The target is the bacterial isochorismatase EntB.

Target sequence: MSKNNLHKIKKEECALIIIDMQNDFIREGAPIECPGGRDIIPNIQKAKRWAKENDIPVFYTQEMHRFQKVDYGLELERDEPQHCLEGTEGVEIIEELKPEDDDYVIIKRRYSGYYLTDLEVLMRSFNKKALILTGAATNVCVYATALDAVQRDVKSVVLSDGVAGTSIELHEAFLKNIDYVIGDVVTVDELIKELN

Starting binder: SELEEQLREVRRQRYQVVEDSAELEKQFREFRRNNPDPPNFEEVVAEYKAKLREAYRQYMAYVRQEVDLEEELEEERRRQ

This is the structural model for those sequences.
Amino acid sequence: MSKNNLHKIKKEECALIIIDMQNDFIREGAPIECPGGRDIIPNIQKAKRWAKENDIPVFYTQEMHRFQKVDYGLELERDEPQHCLEGTEGVEIIEELKPEDDDYVIIKRRYSGYYLTDLEVLMRSFNKKALILTGAATNVCVYATALDAVQRDVKSVVLSDGVAGTSIELHEAFLKNIDYVIGDVVTVDELIKELN
Amino acid sequence: SELEEQLREVRRQRYQVVEDSAELEKQFREFRRNNPDPPNFEEVVAEYKAKLREAYRQYMAYVRQEVDLEEELEEERRRQ
Repeated sequence: MSKNNLHKIKKEECALIIIDMQNDFIREGAPIECPGGRDIIPNIQKAKRWAKENDIPVFYTQEMHRFQKVDYGLELERDEPQHCLEGTEGVEIIEELKPEDDDYVIIKRRYSGYYLTDLEVLMRSFNKKALILTGAATNVCVYATALDAVQRDVKSVVLSDGVAGTSIELHEAFLKNIDYVIGDVVTVDELIKELN
Repeated sequence: SELEEQLREVRRQRYQVVEDSAELEKQFREFRRNNPDPPNFEEVVAEYKAKLREAYRQYMAYVRQEVDLEEELEEERRRQ
């Protein structure tokens, strides 16, 4: 693992984001099941508890496509089934990570949490300069969000045990790519210990 | 040291799981390409996903062991 830069990041500059922890991605047998998606839940819960204890705002992304099905992307052309449809159980955030009243849920139609959403507005309104990323998938929505963050001069901290990829190989490869120049890759325990 | 050898072994096991899961994914991708509408597709997909879940569970266990050993090694080096 590369040397991290957590010592350059202050808690008061951080927001925690929980990306796409939804039934269609996480439940066993779900149409777009992320194979490690259930294994990361306890670590995300630990990160969220820590964030709440330190007055760090918690954001969620919820991929949601309108019931009329007019806003799906090109993924359906690549044999992905329809998923995260408005009004279905599949679109709902998993019960184990149910948003609280003081959490912020960001509806998105594509991969990046920043793309055509109000995440940028929230980060500016809270005056946050660092984003702690968790959720699914390491190599898709998590990666895309981290890349968009760094292009906005928002520091990215990806929790390696709080994210799950579409495959183990891609998960490892994209964590290495993130660690190269996009952001820091650390465990939940390393975050809690070193981000003071 | 003993901790260093344990860490090296856990890392080897993690890399092996990564390689095995990559081969599993490759085999499934080739199956889909060669069998665009198989009569037992749902069963084949379910078996593949079950294997991926098990591989990921093993992977996460090795990652946890690796992190724990790294902390023990850091603590040992601080005492010296």

Every structure and every effect on binding described here is computed, not measured.

The first step is S21F+Y56W. Binder Ser21 rests against the target's Ile168, while binder Tyr56 lies on Pro35, Gly36, Ala164 and Ile168 and hydrogen-bonds to the Gly165 backbone. The predicted consequence is stronger binding, so this becomes the running best. Trp56 gives up the hydrogen bond but extends its packing to the target's Gly165, Ser167 and His171, and Phe21 adds Pro35 and Ser167. Broader coverage probably explains the gain, though this step cannot divide the credit.

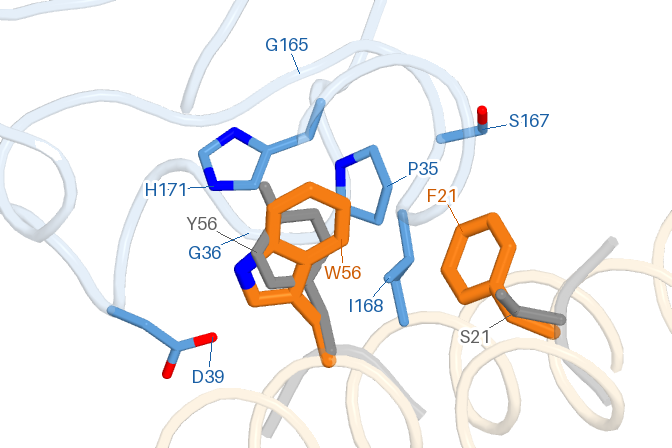
Y56W and S21F near target Pro35, Gly165, Ile168 and His171, with old side chains gray, new ones orange and target residues blue. In every panel, a dashed line is a polar contact in that particular model; the text counts only contacts that most of the models share.

Next is V17L+Y59F. Binder Val17 only grazes the target's Ile168, whereas Tyr59 sits against Ile168, His171 and Glu172 and hydrogen-bonds to that glutamate. Carrying these mutations, the binder is predicted to be greatly impaired relative to the running best. Phe59 keeps the packing but has no hydroxyl to offer, and Leu17 makes no lasting contact. The missing hydrogen bond is the likelier cause, although Leu17 may contribute.

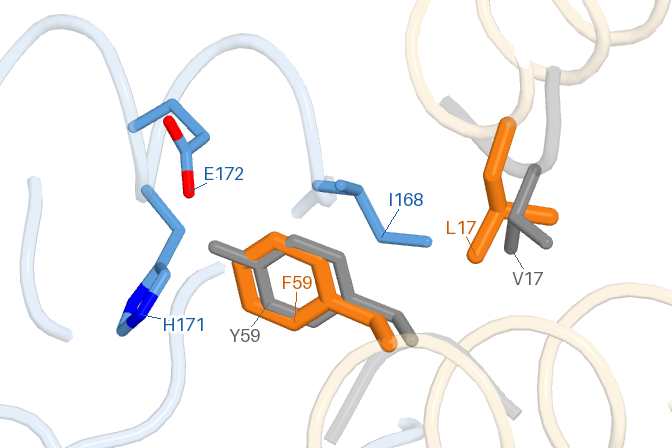
Y59F and V17L with target Ile168, His171 and Glu172.

R53E+M60Y changes two positions in the binder's second helix. Arg53 forms salt bridges with the target's Glu28 and Glu33, despite lying near its Arg38, and Met60 leans on Asp39 and Ile40. The model suggests that the pair severely hinders recognition of the target. Glu53 pairs with Arg38 but now faces two like charges. Tyr60 adds contact with the target's Asp161 and a hydrogen bond to the Val163 backbone, so the charge reversal looks the more probable culprit.

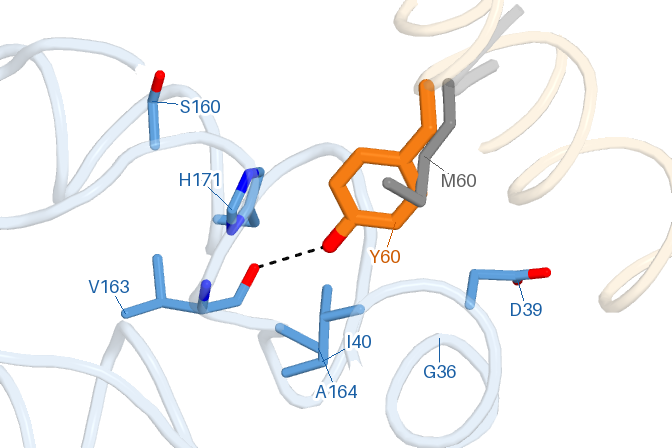
M60Y with target Asp39, Ile40 and Val163.

R53M+M60V revisits that salt-bridging arginine and the methionine on the target's Asp39 and Ile40. In the prediction, this variant engages the target far less strongly than the running best does. Met53 lies against the target's Glu33 and Pro35 but has no charge to pair, and the short Val60 scarcely reaches Asp39. Either loss could account for the drop.

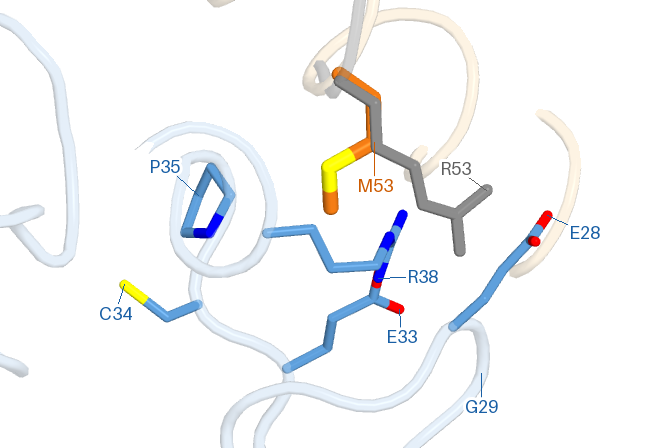
R53M with target Glu28, Glu33, Pro35 and Arg38.

R53A+Y59H replaces the binder's partner for Glu28 and Glu33 along with its tyrosine on Ile168, His171 and Glu172. The computed consequence is much weaker binding. Ala53 just brushes the target's Pro35 and Arg38, while His59 retains the hydrogen bond to Glu172 but no longer packs against His171. Keeping that bond evidently cannot make up for the lost salt bridges and smaller side chains.

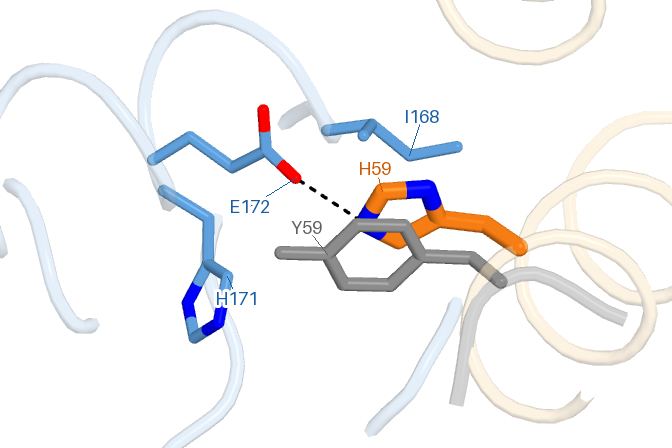
Y59H with target Ile168, His171 and Glu172.

In A55N+Y59L, binder Ala55 starts out barely reaching the target's Ile168, and Tyr59 again has its packing and its bond to Glu172. With both mutations, the binder is expected to be badly impaired. The model cannot place it reliably, so there are no new contacts to read. Leucine lacks both the ring and the hydroxyl, which may be the trouble, but Asn55 cannot be cleared.

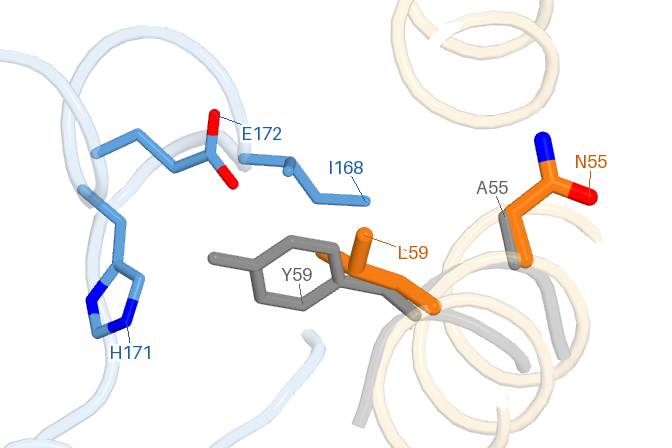
Y59L and A55N, laid onto the earlier design's pose, with target Ile168, His171 and Glu172.

K49E+R64I removes two positive charges from the binder. Lys49 skims the target's Ala30 and Glu33, and Arg64 forms salt bridges with Asp161 and Asp189. The model suggests that this sharply hinders recognition, and no dependable pose emerges. A plausible reading is that losing the bridges while adding a carboxylate suits this acidic surface poorly.

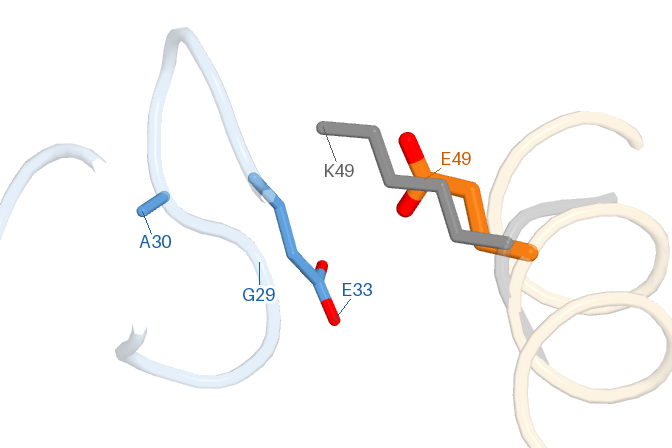
K49E with target Gly29, Ala30 and Glu33.

V18L+E25Y falls in the binder's first helix, where Val18 nestles against the target's Ile168 and Glu169, and Glu25 lightly touches Thr166 and Ser167. The variant is predicted to engage the target much more weakly than the running best. Its placement is uncertain too. Both replacements are bulkier and might crowd the interface, but there are no contacts to confirm that.

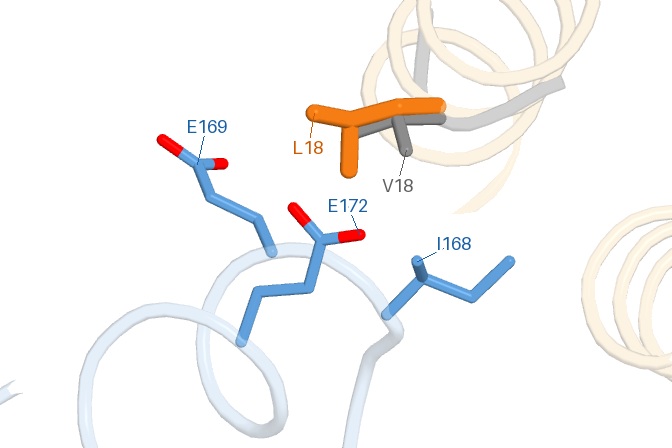
V18L with target Ile168, Glu169 and Glu172.

E54A+M60F pairs binder Glu54, which has no stable target contact, with Met60 on the target's Asp39 and Ile40. The modelled consequence is strengthened binding, and both mutations join the running best. Phe60 holds those contacts and adds Asp161, while binder Leu52 and Arg53 settle onto the target's Pro35 as Phe21 leaves it. The ring probably fills this site better than methionine, which would also point to Glu53 as the problem in R53E+M60Y. Ala54 touches nothing, though it could help by favoring helix or removing a negative charge.

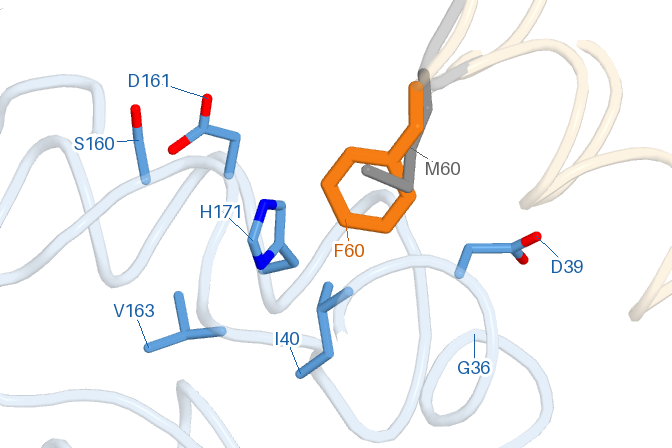
M60F with target Asp39, Ile40 and Asp161.

R14N+R53I alters binder Arg14, salt-bridged to the target's Glu172, and Arg53, which bridges Glu28 and Glu33 and rests on Pro35. Carrying the pair, the binder is computed to be heavily impaired. Asn14 loses touch with the target, and Ile53 retains only Pro35. Nonpolar packing seems a poor substitute for the charge pairs, though the two arginines' shares cannot be separated.

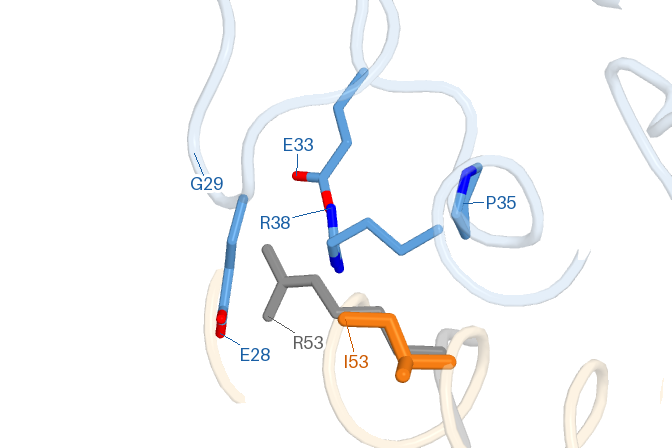
R53I with target Glu28, Glu33 and Pro35.

Y59R+E70Q swaps the binder's tyrosine on Ile168, His171 and Glu172, plus Glu70, which sits near the like-charged target Glu190. The model suggests that recognition is strongly hindered, and it finds no trustworthy pose. Neutralizing Glu70 should ease repulsion, so suspicion falls on Arg59. It could pair with Glu172 in principle, but it lacks the aromatic ring.

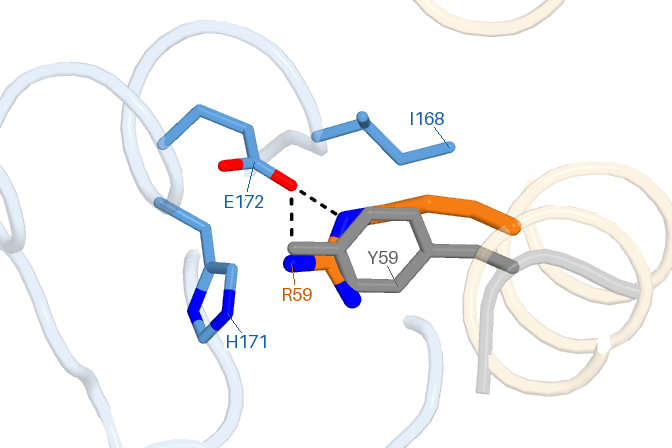
Y59R with target Ile168, His171 and Glu172.

K49F+E70Y involves binder Lys49, now only grazing the target's Glu33, and the same Glu70 beside Glu190. This variant is predicted to engage the target about as strongly as the running best, and it is not carried forward. Phe49 lies on the target's Glu33 and Pro35, while Tyr70 makes no persistent contact. Neither original charge appears essential, although opposing effects could be cancelling.

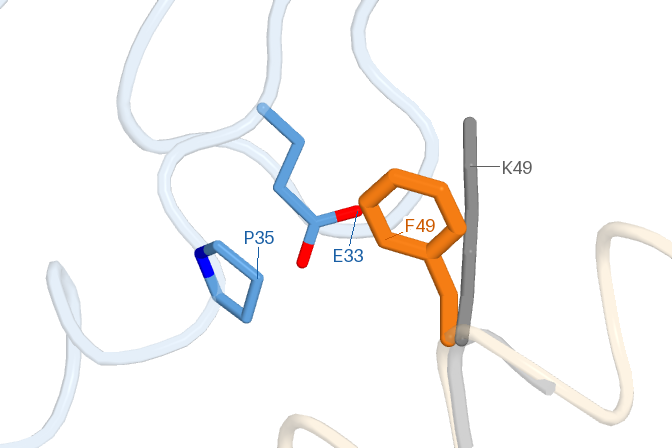
K49F with target Glu33 and Pro35.

F21S+A61G restores the starting serine in place of binder Phe21, which rests on the target's Ser167 and Ile168, and trims Ala61, which has no regular target contact. The predicted consequence is stronger binding, making this the running best. Ser21 keeps Ile168, binder Ala22 picks up the target's Glu169, and Gly61 stays clear of the target. These contacts do not really explain the gain. The phenylalanine does look dispensable, hinting that Trp56 drove the first step.

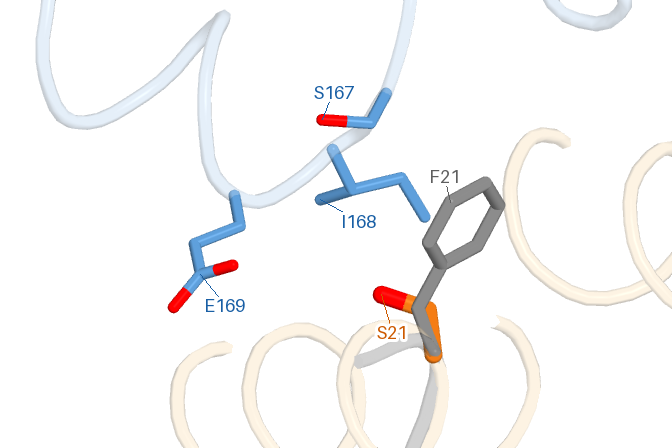
F21S with target Ser167, Ile168 and Glu169.

E30A+E72L replaces two binder glutamates, one in each helix, neither in steady contact with the target. With these mutations, the binder is expected to be essentially unchanged in binding, and the running best stands. Ala30 and Leu72 also stay off the interface, which presumably explains the indifference.

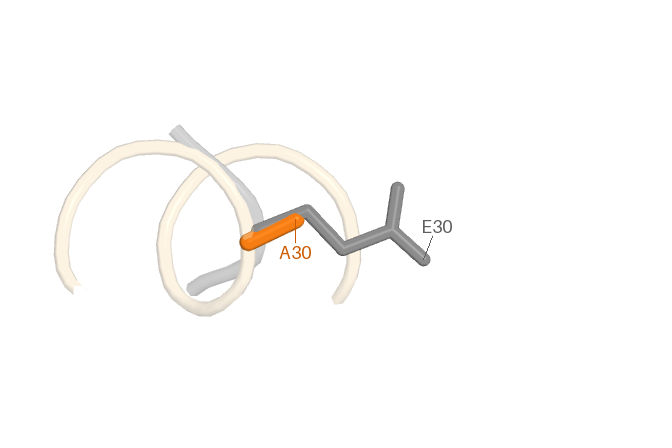
E30A, with no target residue close enough to draw.

In E43P+R64S, binder Glu43 has no consistent target contact, while Arg64 now bridges to the target's Asp189, close to its Lys46. The model suggests that the pair hinders recognition, so it is dropped. Neither new residue holds a contact. The lost salt bridge is a likely reason, though proline may also disturb the binder's second helix.

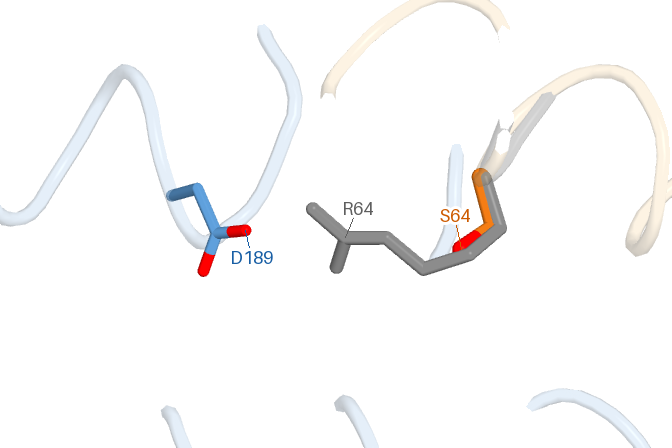
R64S with target Asp189.

E25Q+F60L changes binder Glu25, at the fringe of the target's Ser167 and Ile168, and Phe60, which covers Asp39, Ile40 and Asp161. The variant is modelled as engaging the target less strongly than the running best, which stays in place. Gln25 remains marginal, Leu60 loses Ile40, and binder Arg53 shifts away from both its salt bridges. The smaller side chain at 60 may seat the helix less well.

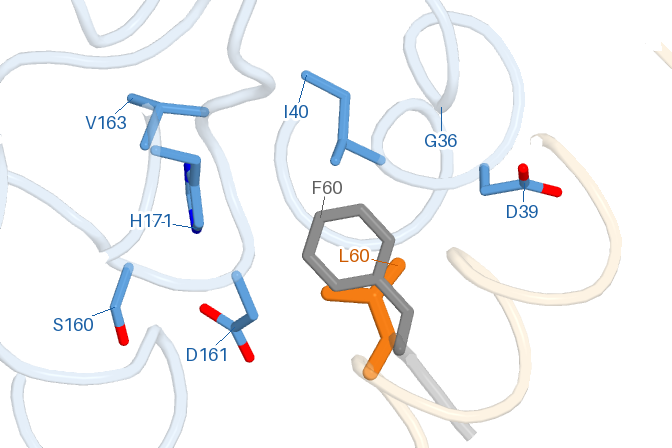
F60L with target Asp39, Ile40 and Asp161.

The best design overall is the one reached with F21S+A61G. It differs from the start by E54A+Y56W+M60F+A61G and is predicted to bind far better, with a confidently modelled interface.

Final binder: SELEEQLREVRRQRYQVVEDSAELEKQFREFRRNNPDPPNFEEVVAEYKAKLRAAWRQYFGYVRQEVDLEEELEEERRRQ

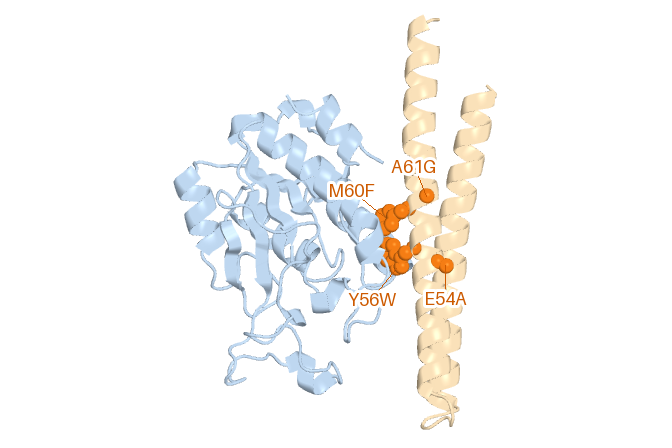
The whole final complex, with the target pale blue, the binder pale orange and side chains that differ from the start as orange spheres.

For this target, the predictions favor three aromatic residues along one face of the binder's second helix. Trp56 spans the target's Pro35, Gly36 and the stretch from Ala164 to His171. Tyr59 combines packing on Ile168 with hydrogen bonds to His171 and Glu172, and Phe60 covers Asp39, Ile40 and Asp161. Around them, the model favors binder arginines facing target carboxylates: Arg53 with Glu28 and Glu33, Arg64 with Asp189, and Arg14 with Glu172. In the first helix, compact Val18, Ser21 and Ala22 suit the target's Ile168 and Glu169, while binder positions 30 and 72 appear tolerant.

The predictions argue against replacing Tyr59 or Arg53, since every variant that does so fares far worse. They also discourage smaller aliphatic residues at 60, removing the other two arginines, and enlarging positions 18 and 25 together. All mutations come in pairs, so each single-position preference remains an inference.